Nanobody design against an NTF2 domain-containing protein

Target, an NTF2 domain-containing protein from Pentapetalae: MDPDAVAKAFVEHYYSTFDANRSGLANLYRESSMMTFEGQKGSQGIVAKLTSLPFQQCKHSITTVDCQPTGPAGGMLVFVSGNLQLVGEQRALKFSQTFHLMSTLQGDVYVLNDIYRLNHA

Starting nanobody: QVQLQESGGGLVQPGGSLRLSCAASGSIFDIKAFGWYRQVPGKERELVATIIGEVLKIFADSARGRFTISRGNAKNTVYLQMNNLKPEDTAVYYCWSREGDGGGEQTWGQGTQVTVSS

Predicted complex (target, then binder):
Amino acid sequence: MDPDAVAKAFVEHYYSTFDANRSGLANLYRESSMMTFEGQKGSQGIVAKLTSLPFQQCKHSITTVDCQPTGPAGGMLVFVSGNLQLVGEQRALKFSQTFHLMSTLQGDVYVLNDIYRLNHA
Amino acid sequence: QVQLQESGGGLVQPGGSLRLSCAASGSIFDIKAFGWYRQVPGKERELVATIIGEVLKIFADSARGRFTISRGNAKNTVYLQMNNLKPEDTAVYYCWSREGDGGGEQTWGQGTQVTVSS
Repeated sequence: MDPDAVAKAFVEHYYSTFDANRSGLANLYRESSMMTFEGQKGSQGIVAKLTSLPFQQCKHSITTVDCQPTGPAGGMLVFVSGNLQLVGEQRALKFSQTFHLMSTLQGDVYVLNDIYRLNHA
Repeated sequence: QVQLQESGGGLVQPGGSLRLSCAASGSIFDIKAFGWYRQVPGKERELVATIIGEVLKIFADSARGRFTISRGNAKNTVYLQMNNLKPEDTAVYYCWSREGDGGGEQTWGQGTQVTVSS
């Protein structure tokens, strides 16, 4: 499995789904998943949290994607940076997001850890 | 314009297996993702499995461990192997595809009936 190919496919799928219909991200998260969004940590209702965000219409534009395998068990760290454009705003916000992706024995992938930051400085 | 045609549905006994196939045709540019959804009458259509590119797979909890998803060698066909089928797997199964990156064009098939019954 090519880590760069997996990371690229994941990032394309994640943000296209986020920007089009965030509820479609539900199957990427499990009860064991944890998300920190702008410093607020949580492990329950991650998709509900995402859908409650005041991003009515938005577009993520990806600038960088880096990935590293986390060991022989098939985990991957994926770091993403780019810009978030909200409809009605003149300036894009800079964002970064770190995913820890895990592979299952059944060959599917889910997000175990997720850290999202809007970089205001 | 992409068109999707499912096949492989039918009647099977509990514990049995079926392999669903979906072939894409028409004006195909670059199908980036395929998926299988299912719908029981009176309920919303639900995800079963998705494959993005050839490597990234996502399963619903109900499918994990029993179903597998793959793309054919020509990359315009997707398969769902369903093992250890149960009566609750009875549904119409729909093929889905997305062309291109981001909010690319999505296409649905017409559906194929899977019935798990003695």

The starting binder sets CDR2 against the target's helical residues Val6, Ala9, Phe10, His13, Asn27 and Leu28, and alongside strand residues Asp108 and Val109. In the binder's framework, Leu47 touches target Asn27, and Arg64 forms a salt bridge with target Asp108. Residues are numbered sequentially along each chain, not by an antibody scheme. All structures and binding effects here are predicted, and none is measured.

1. Leu56Phe replaces a CDR2 leucine that packs against target Ala9, Phe10 and Val109. The Leu56Phe form is predicted to grip the target less tightly. It has no reliable pose, so its contacts are unknown, but a rigid ring may fit poorly in this hydrophobic spot between helix and strand.

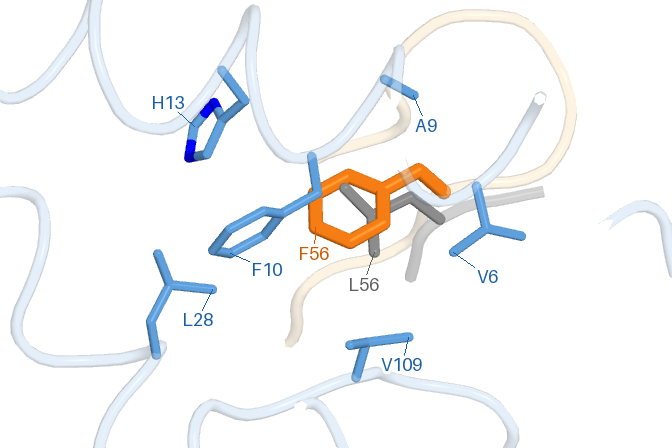
Leu56Phe near target Ala9, Phe10 and Val109, with the old side chain gray, the new one orange and target residues blue. Throughout, dashed lines are the polar contacts of just the one model drawn; the text goes by what most predictions agree on, which may be fewer bonds.

2. Lys57Leu changes a CDR2 residue that rests on target Asp108 and makes a backbone-to-backbone hydrogen bond with Val109. The binder ends up binding better in the model, and this becomes the working design. Leucine keeps both interactions and adds contact with target Gly107. The lysine had no salt bridge to lose, so nonpolar packing probably serves this position better than charge.

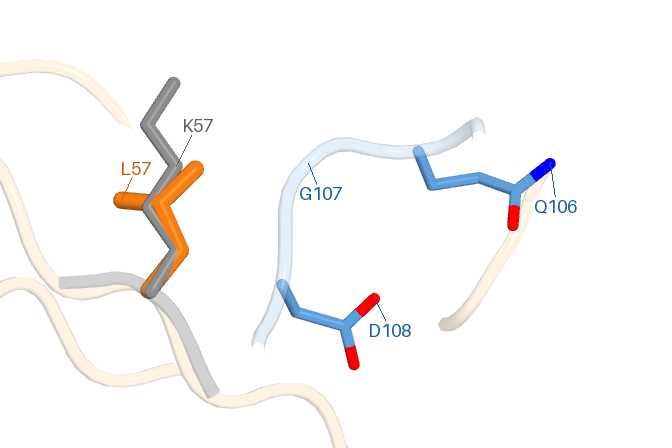
Lys57Leu beside target Gln106, Gly107 and Asp108.

3. Gly102Leu adds a side chain in CDR3, where glycine only grazes target Ser16. The variant is expected to lose affinity and is dropped. No dependable pose emerges, leaving the cause open; leucine may sit badly in the loop as it stands.

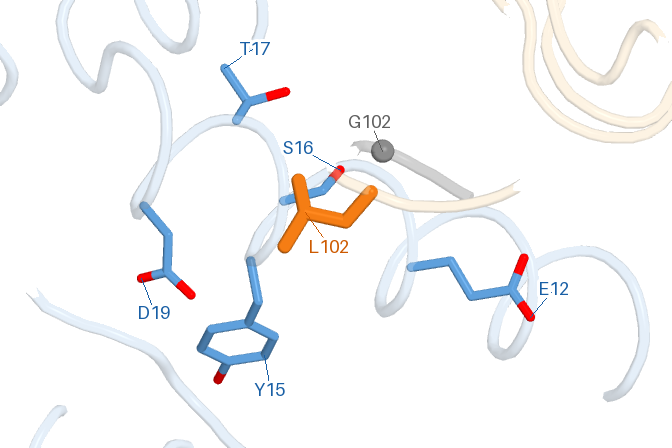
Gly102Leu near target Tyr15, Ser16 and Asp19, with the two designs superimposed.

4. Val55Glu puts an acid in place of a CDR2 valine that packs on target Val6. The computed binding is likely tighter, and the mutation joins the working design. Glu55 lies against target Met1. Elsewhere, binder Trp96 gains contact with target His13 and binder Arg98 with Ser16, while binder Ile58 leaves His13. The benefit may come from this resettling after valine's removal more than from glutamate itself.

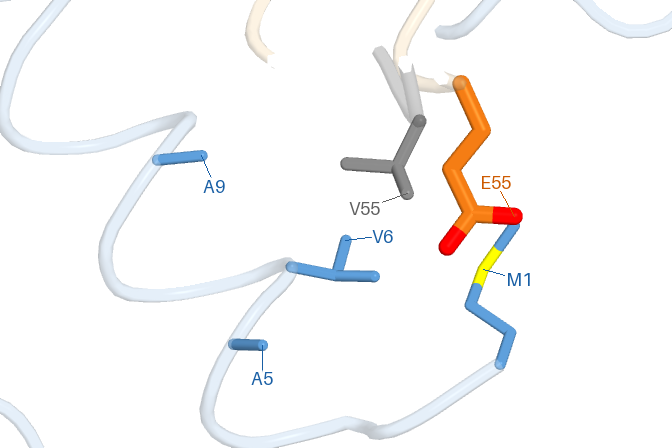
Val55Glu near target Met1, Ala5, Val6 and Ala9.

5. Phe59Tyr adds a hydroxyl to a CDR2 residue that packs on target Asp108 and hydrogen-bonds to it through the binder backbone. The mutation makes predicted binding far weaker. Tyrosine still touches Asp108, but the hydrogen bond is gone, as is binder Trp96's contact with target His13. Accommodating the hydroxyl plausibly shifts the backbone out of register, so phenylalanine stays.

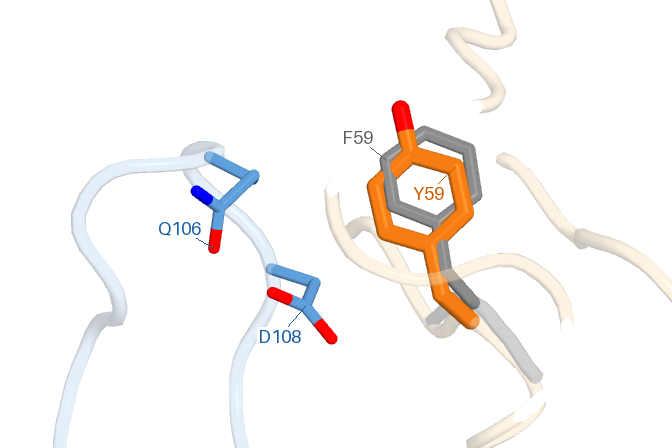
Phe59Tyr beside target Gln106 and Asp108.

6. Arg98Lys keeps the charge of a CDR3 residue lying against target Ser16. The swap weakens modelled binding and is not kept. Lysine hardly reaches Ser16, and binder Trp96 again loses target His13. Arginine's length and flat guanidinium group seem to supply something that charge alone cannot.

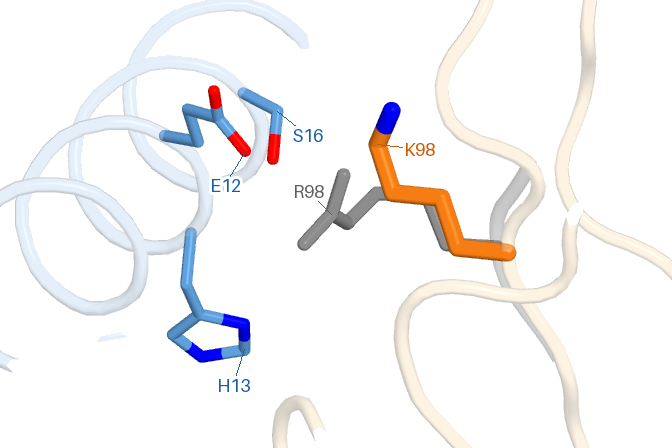
Arg98Lys near target Glu12, His13 and Ser16.

7. Ile58Met alters the CDR2 residue packed against target Asn27 and Leu28. This form is predicted to grip much less tightly, so isoleucine remains. Without a trustworthy pose, any explanation is tentative. Methionine is also hydrophobic, but it is longer and unbranched, which suggests that shape matters here.

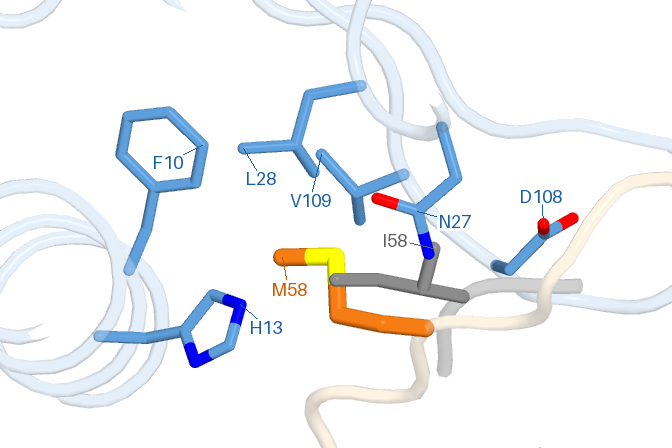
Ile58Met among target His13, Asn27, Leu28 and Val109.

8. Glu55Gly removes the CDR2 side chain that touches target Met1. The binder is expected to bind about as well as before, and the working design keeps glutamate. Glycine makes no lasting target contact, so the Met1 contact appears dispensable. This supports the idea that design 4 profited mainly from losing valine.

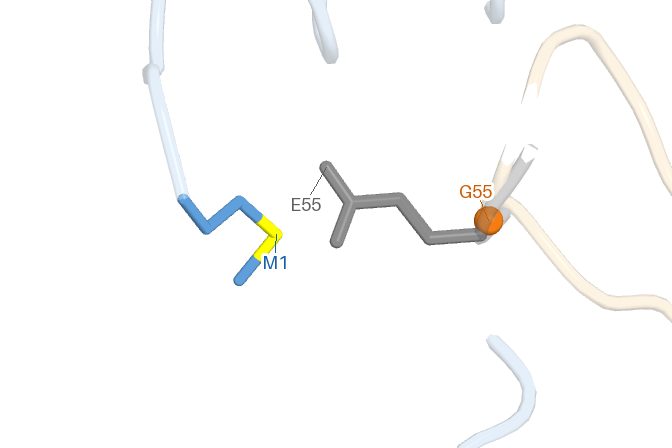
Glu55Gly near target Met1.

9. Lys32Leu replaces a CDR1 lysine that only brushes target Glu12. The variant is predicted to gain affinity and becomes the working design. Leucine packs against target Ala9, Glu12 and His13, while binder Leu56 gains target Val6 and binder Arg98 hydrogen-bonds to target Thr17. Covering this helix face with a nonpolar side chain seems worth more than a loosely placed positive charge.

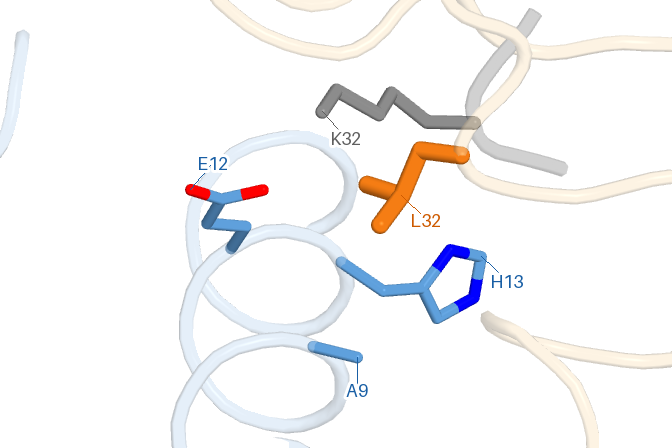
Lys32Leu beside target Ala9, Glu12 and His13.

10. Leu32Ser/Glu55Asn/Asp101Gly/Gln106Glu changes all three CDRs. Leu32 covers target Ala9, Glu12 and His13, and Glu55 now touches target Met1 and Val6. In CDR3, Asp101 sits near the like-charged target Glu12, and the binder's Gln106 grazes target Ala20. Computed binding is likely looser, and the set is discarded. Ser32 and Gly101 scarcely touch Glu12, Asn55 keeps only Met1, binder Glu106 has no steady partner, and binder Trp96 loses His13. Lost packing at position 32 is a reasonable suspect, though no mutation is isolated.

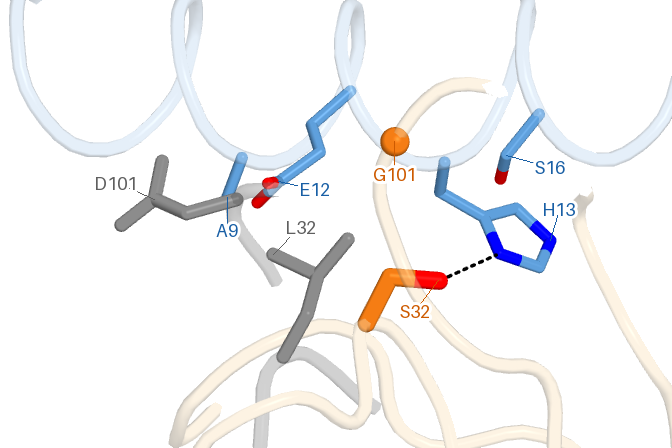
Leu32Ser and Asp101Gly near target Ala9, Glu12, His13 and Ser16.

11. Leu32Tyr/Ala33Val/Ile52Val/Ile58Gly alters CDR1 and CDR2 together. Leu32 and Ile52 both pack on target Ala9 and His13, with Leu32 also on Glu12. Ala33 lightly touches His13, and Ile58 rests on target Asn27 and Leu28. The combination makes predicted binding far weaker and is not carried forward. No credible pose results. Enlarging two side chains while trimming two others may spoil the fit to the helices, but their effects cannot be separated.

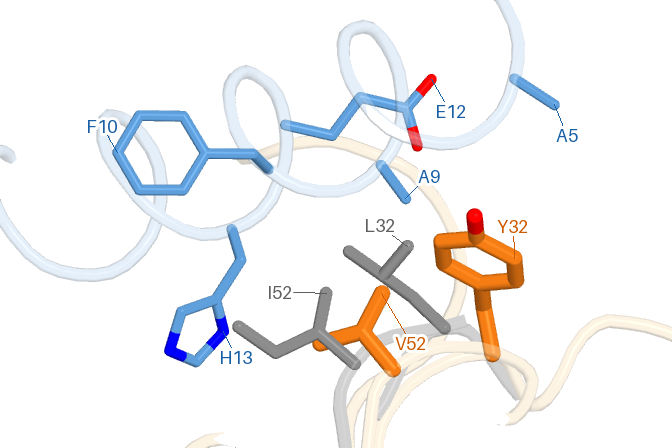
Leu32Tyr and Ile52Val near target Ala9, Glu12 and His13, with the two designs superimposed.

12. Glu105Pro changes a CDR3 residue with no steady target contact. It greatly weakens modelled binding, so glutamate stays. Proline has no steady contact either, yet binder Leu56 loses target Val6 and binder Trp96 loses target His13. The effect is presumably indirect: proline restricts the backbone and may reshape the loop enough to unseat the binder.

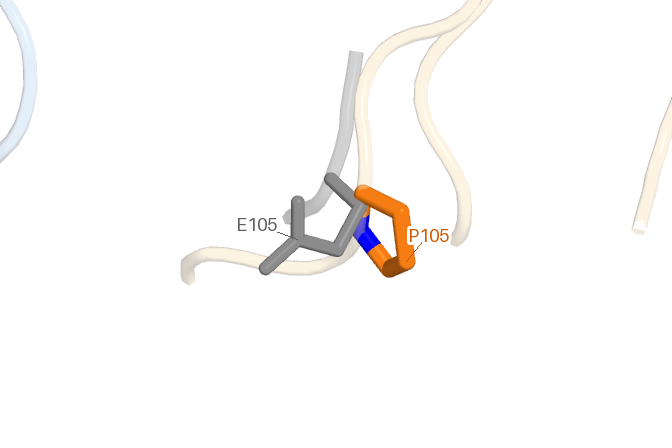
Glu105Pro, with no target residue close enough to be drawn.

13. Phe29Ser/Glu55Asn/Gly100Arg/Gly102Ile replaces CDR1 Phe29 and two CDR3 glycines, none in steady contact with the target, along with Glu55, which touches target Met1 and Val6. This form is predicted to grip more tightly and becomes the working design. Arg100 forms a salt bridge with target Glu12, Ile102 packs on target Tyr15 and Ile62, and the backbone of binder Gly103 hydrogen-bonds to target Ser16. Ser29 stays clear of the target and Asn55 only skims Met1, while the Trp96 contact with His13 and the Arg98 bond to Thr17 disappear. The new CDR3 contacts probably outweigh those losses, though no single mutation can be credited. Given design 3, a hydrophobic residue at 102 may depend on its exact shape or on the accompanying changes.

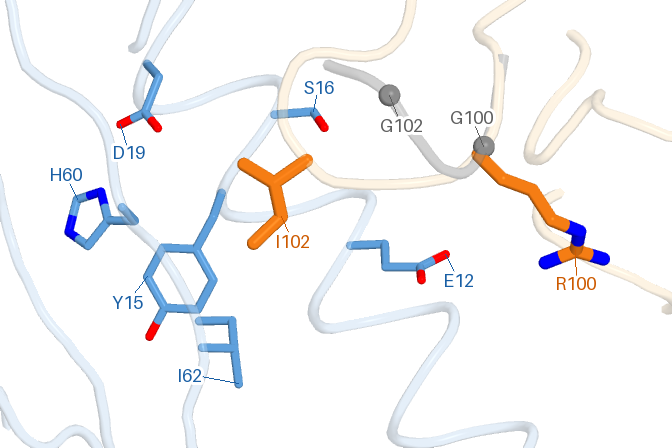
Gly102Ile and Gly100Arg near target Glu12, Tyr15, Ser16 and Ile62, with the two designs superimposed.

14. Ile58Arg puts a long, charged side chain where isoleucine packs on target Asn27 and Leu28. The binder ends up binding far worse in the model, and the mutation is dropped. Arginine hydrogen-bonds to the target backbone at Asn27, Tyr29 and Val109 and forms a salt bridge with Asp108, but it also approaches the positive target Arg30. Binder Leu57 and Arg64 lose their packing on Asp108, and Arg64 loses target Gln106. The new polar bonds apparently cannot repay the repulsion and disturbed packing.

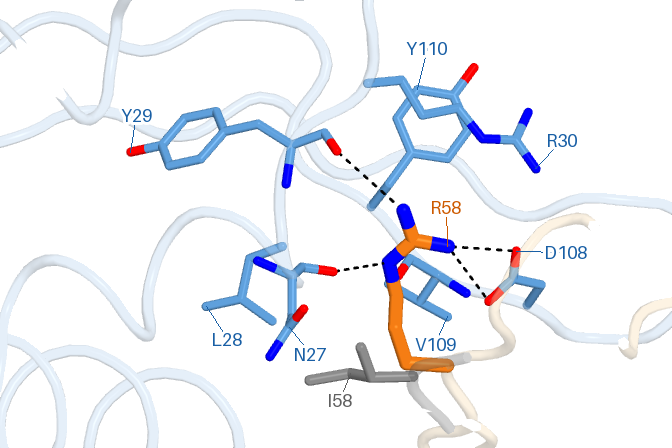
Ile58Arg among target Asn27, Tyr29, Arg30, Asp108 and Val109.

15. Leu57Met changes the CDR2 residue that now packs on target Asp108 and pairs its backbone with Val109. The variant is expected to match the working design's affinity, and leucine is retained. Methionine preserves both interactions and also touches target Gly107. The position seems to accept either nonpolar side chain, with the backbone bond intact.

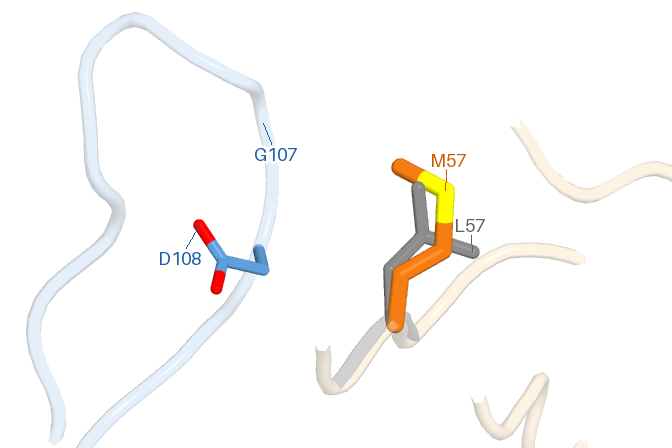
Leu57Met beside target Gly107 and Asp108.

16. Ile58Val shortens the CDR2 side chain resting on target Asn27 and Leu28. Computed binding is likely on par with the working design, which keeps isoleucine. Valine holds both contacts. Set beside methionine and arginine, this suggests that the site suits a compact, beta-branched hydrophobic residue.

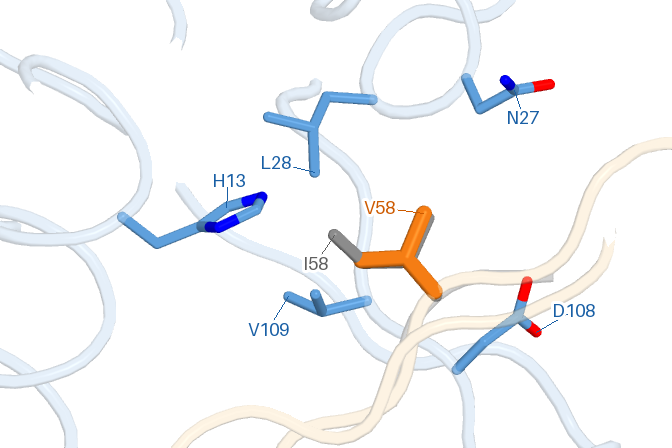
Ile58Val among target His13, Asn27, Leu28 and Val109.

The best overall is design 13, which differs from the start by Phe29Ser/Lys32Leu/Val55Asn/Lys57Leu/Gly100Arg/Gly102Ile. It is predicted to bind far better than the starting nanobody, and its interface is modelled with confidence.

Final sequence: QVQLQESGGGLVQPGGSLRLSCAASGSISDILAFGWYRQVPGKERELVATIIGENLLIFADSARGRFTISRGNAKNTVYLQMNNLKPEDTAVYYCWSRERDIGGEQTWGQGTQVTVSS

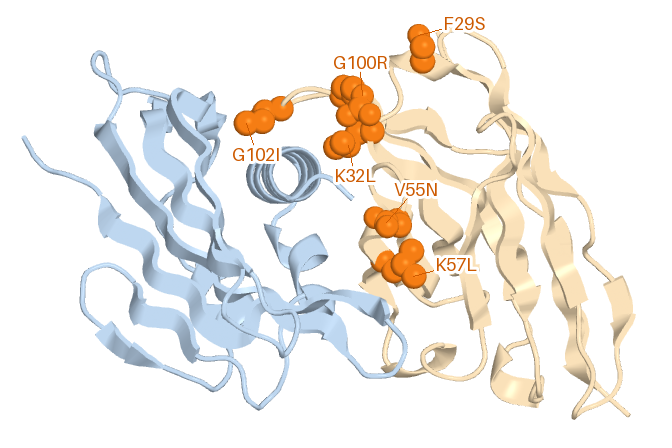
The whole final complex, with the target pale blue, the binder pale orange and side chains that differ from the start as orange spheres.

The predictions favor aliphatic side chains against this target's helices: binder Leu32 and Ile52 over target Ala9 and His13, Leu56 against Val6, Phe10 and Val109, and isoleucine or valine at 58 against Asn27 and Leu28. Along the target strand, they favor leucine or methionine at 57 and phenylalanine at 59, with backbone hydrogen bonds to Val109 and Asp108, and binder Arg64 bridging to Asp108. In CDR3 they favor arginine at 98 against target Ser16 and, as part of a combined change, Arg100 facing Glu12 and Ile102 reaching Tyr15 and Ile62. Position 55 needs little side-chain contact, though valine fares less well there.

The predictions argue against lysine at binder positions 32, 57 and 98, phenylalanine at 56, methionine or arginine at 58, tyrosine at 59, leucine introduced alone at 102, and proline at 105. Where the target offers an acid, a nearby positive charge is not automatically favored: it needs to reach its partner without displacing the surrounding packing.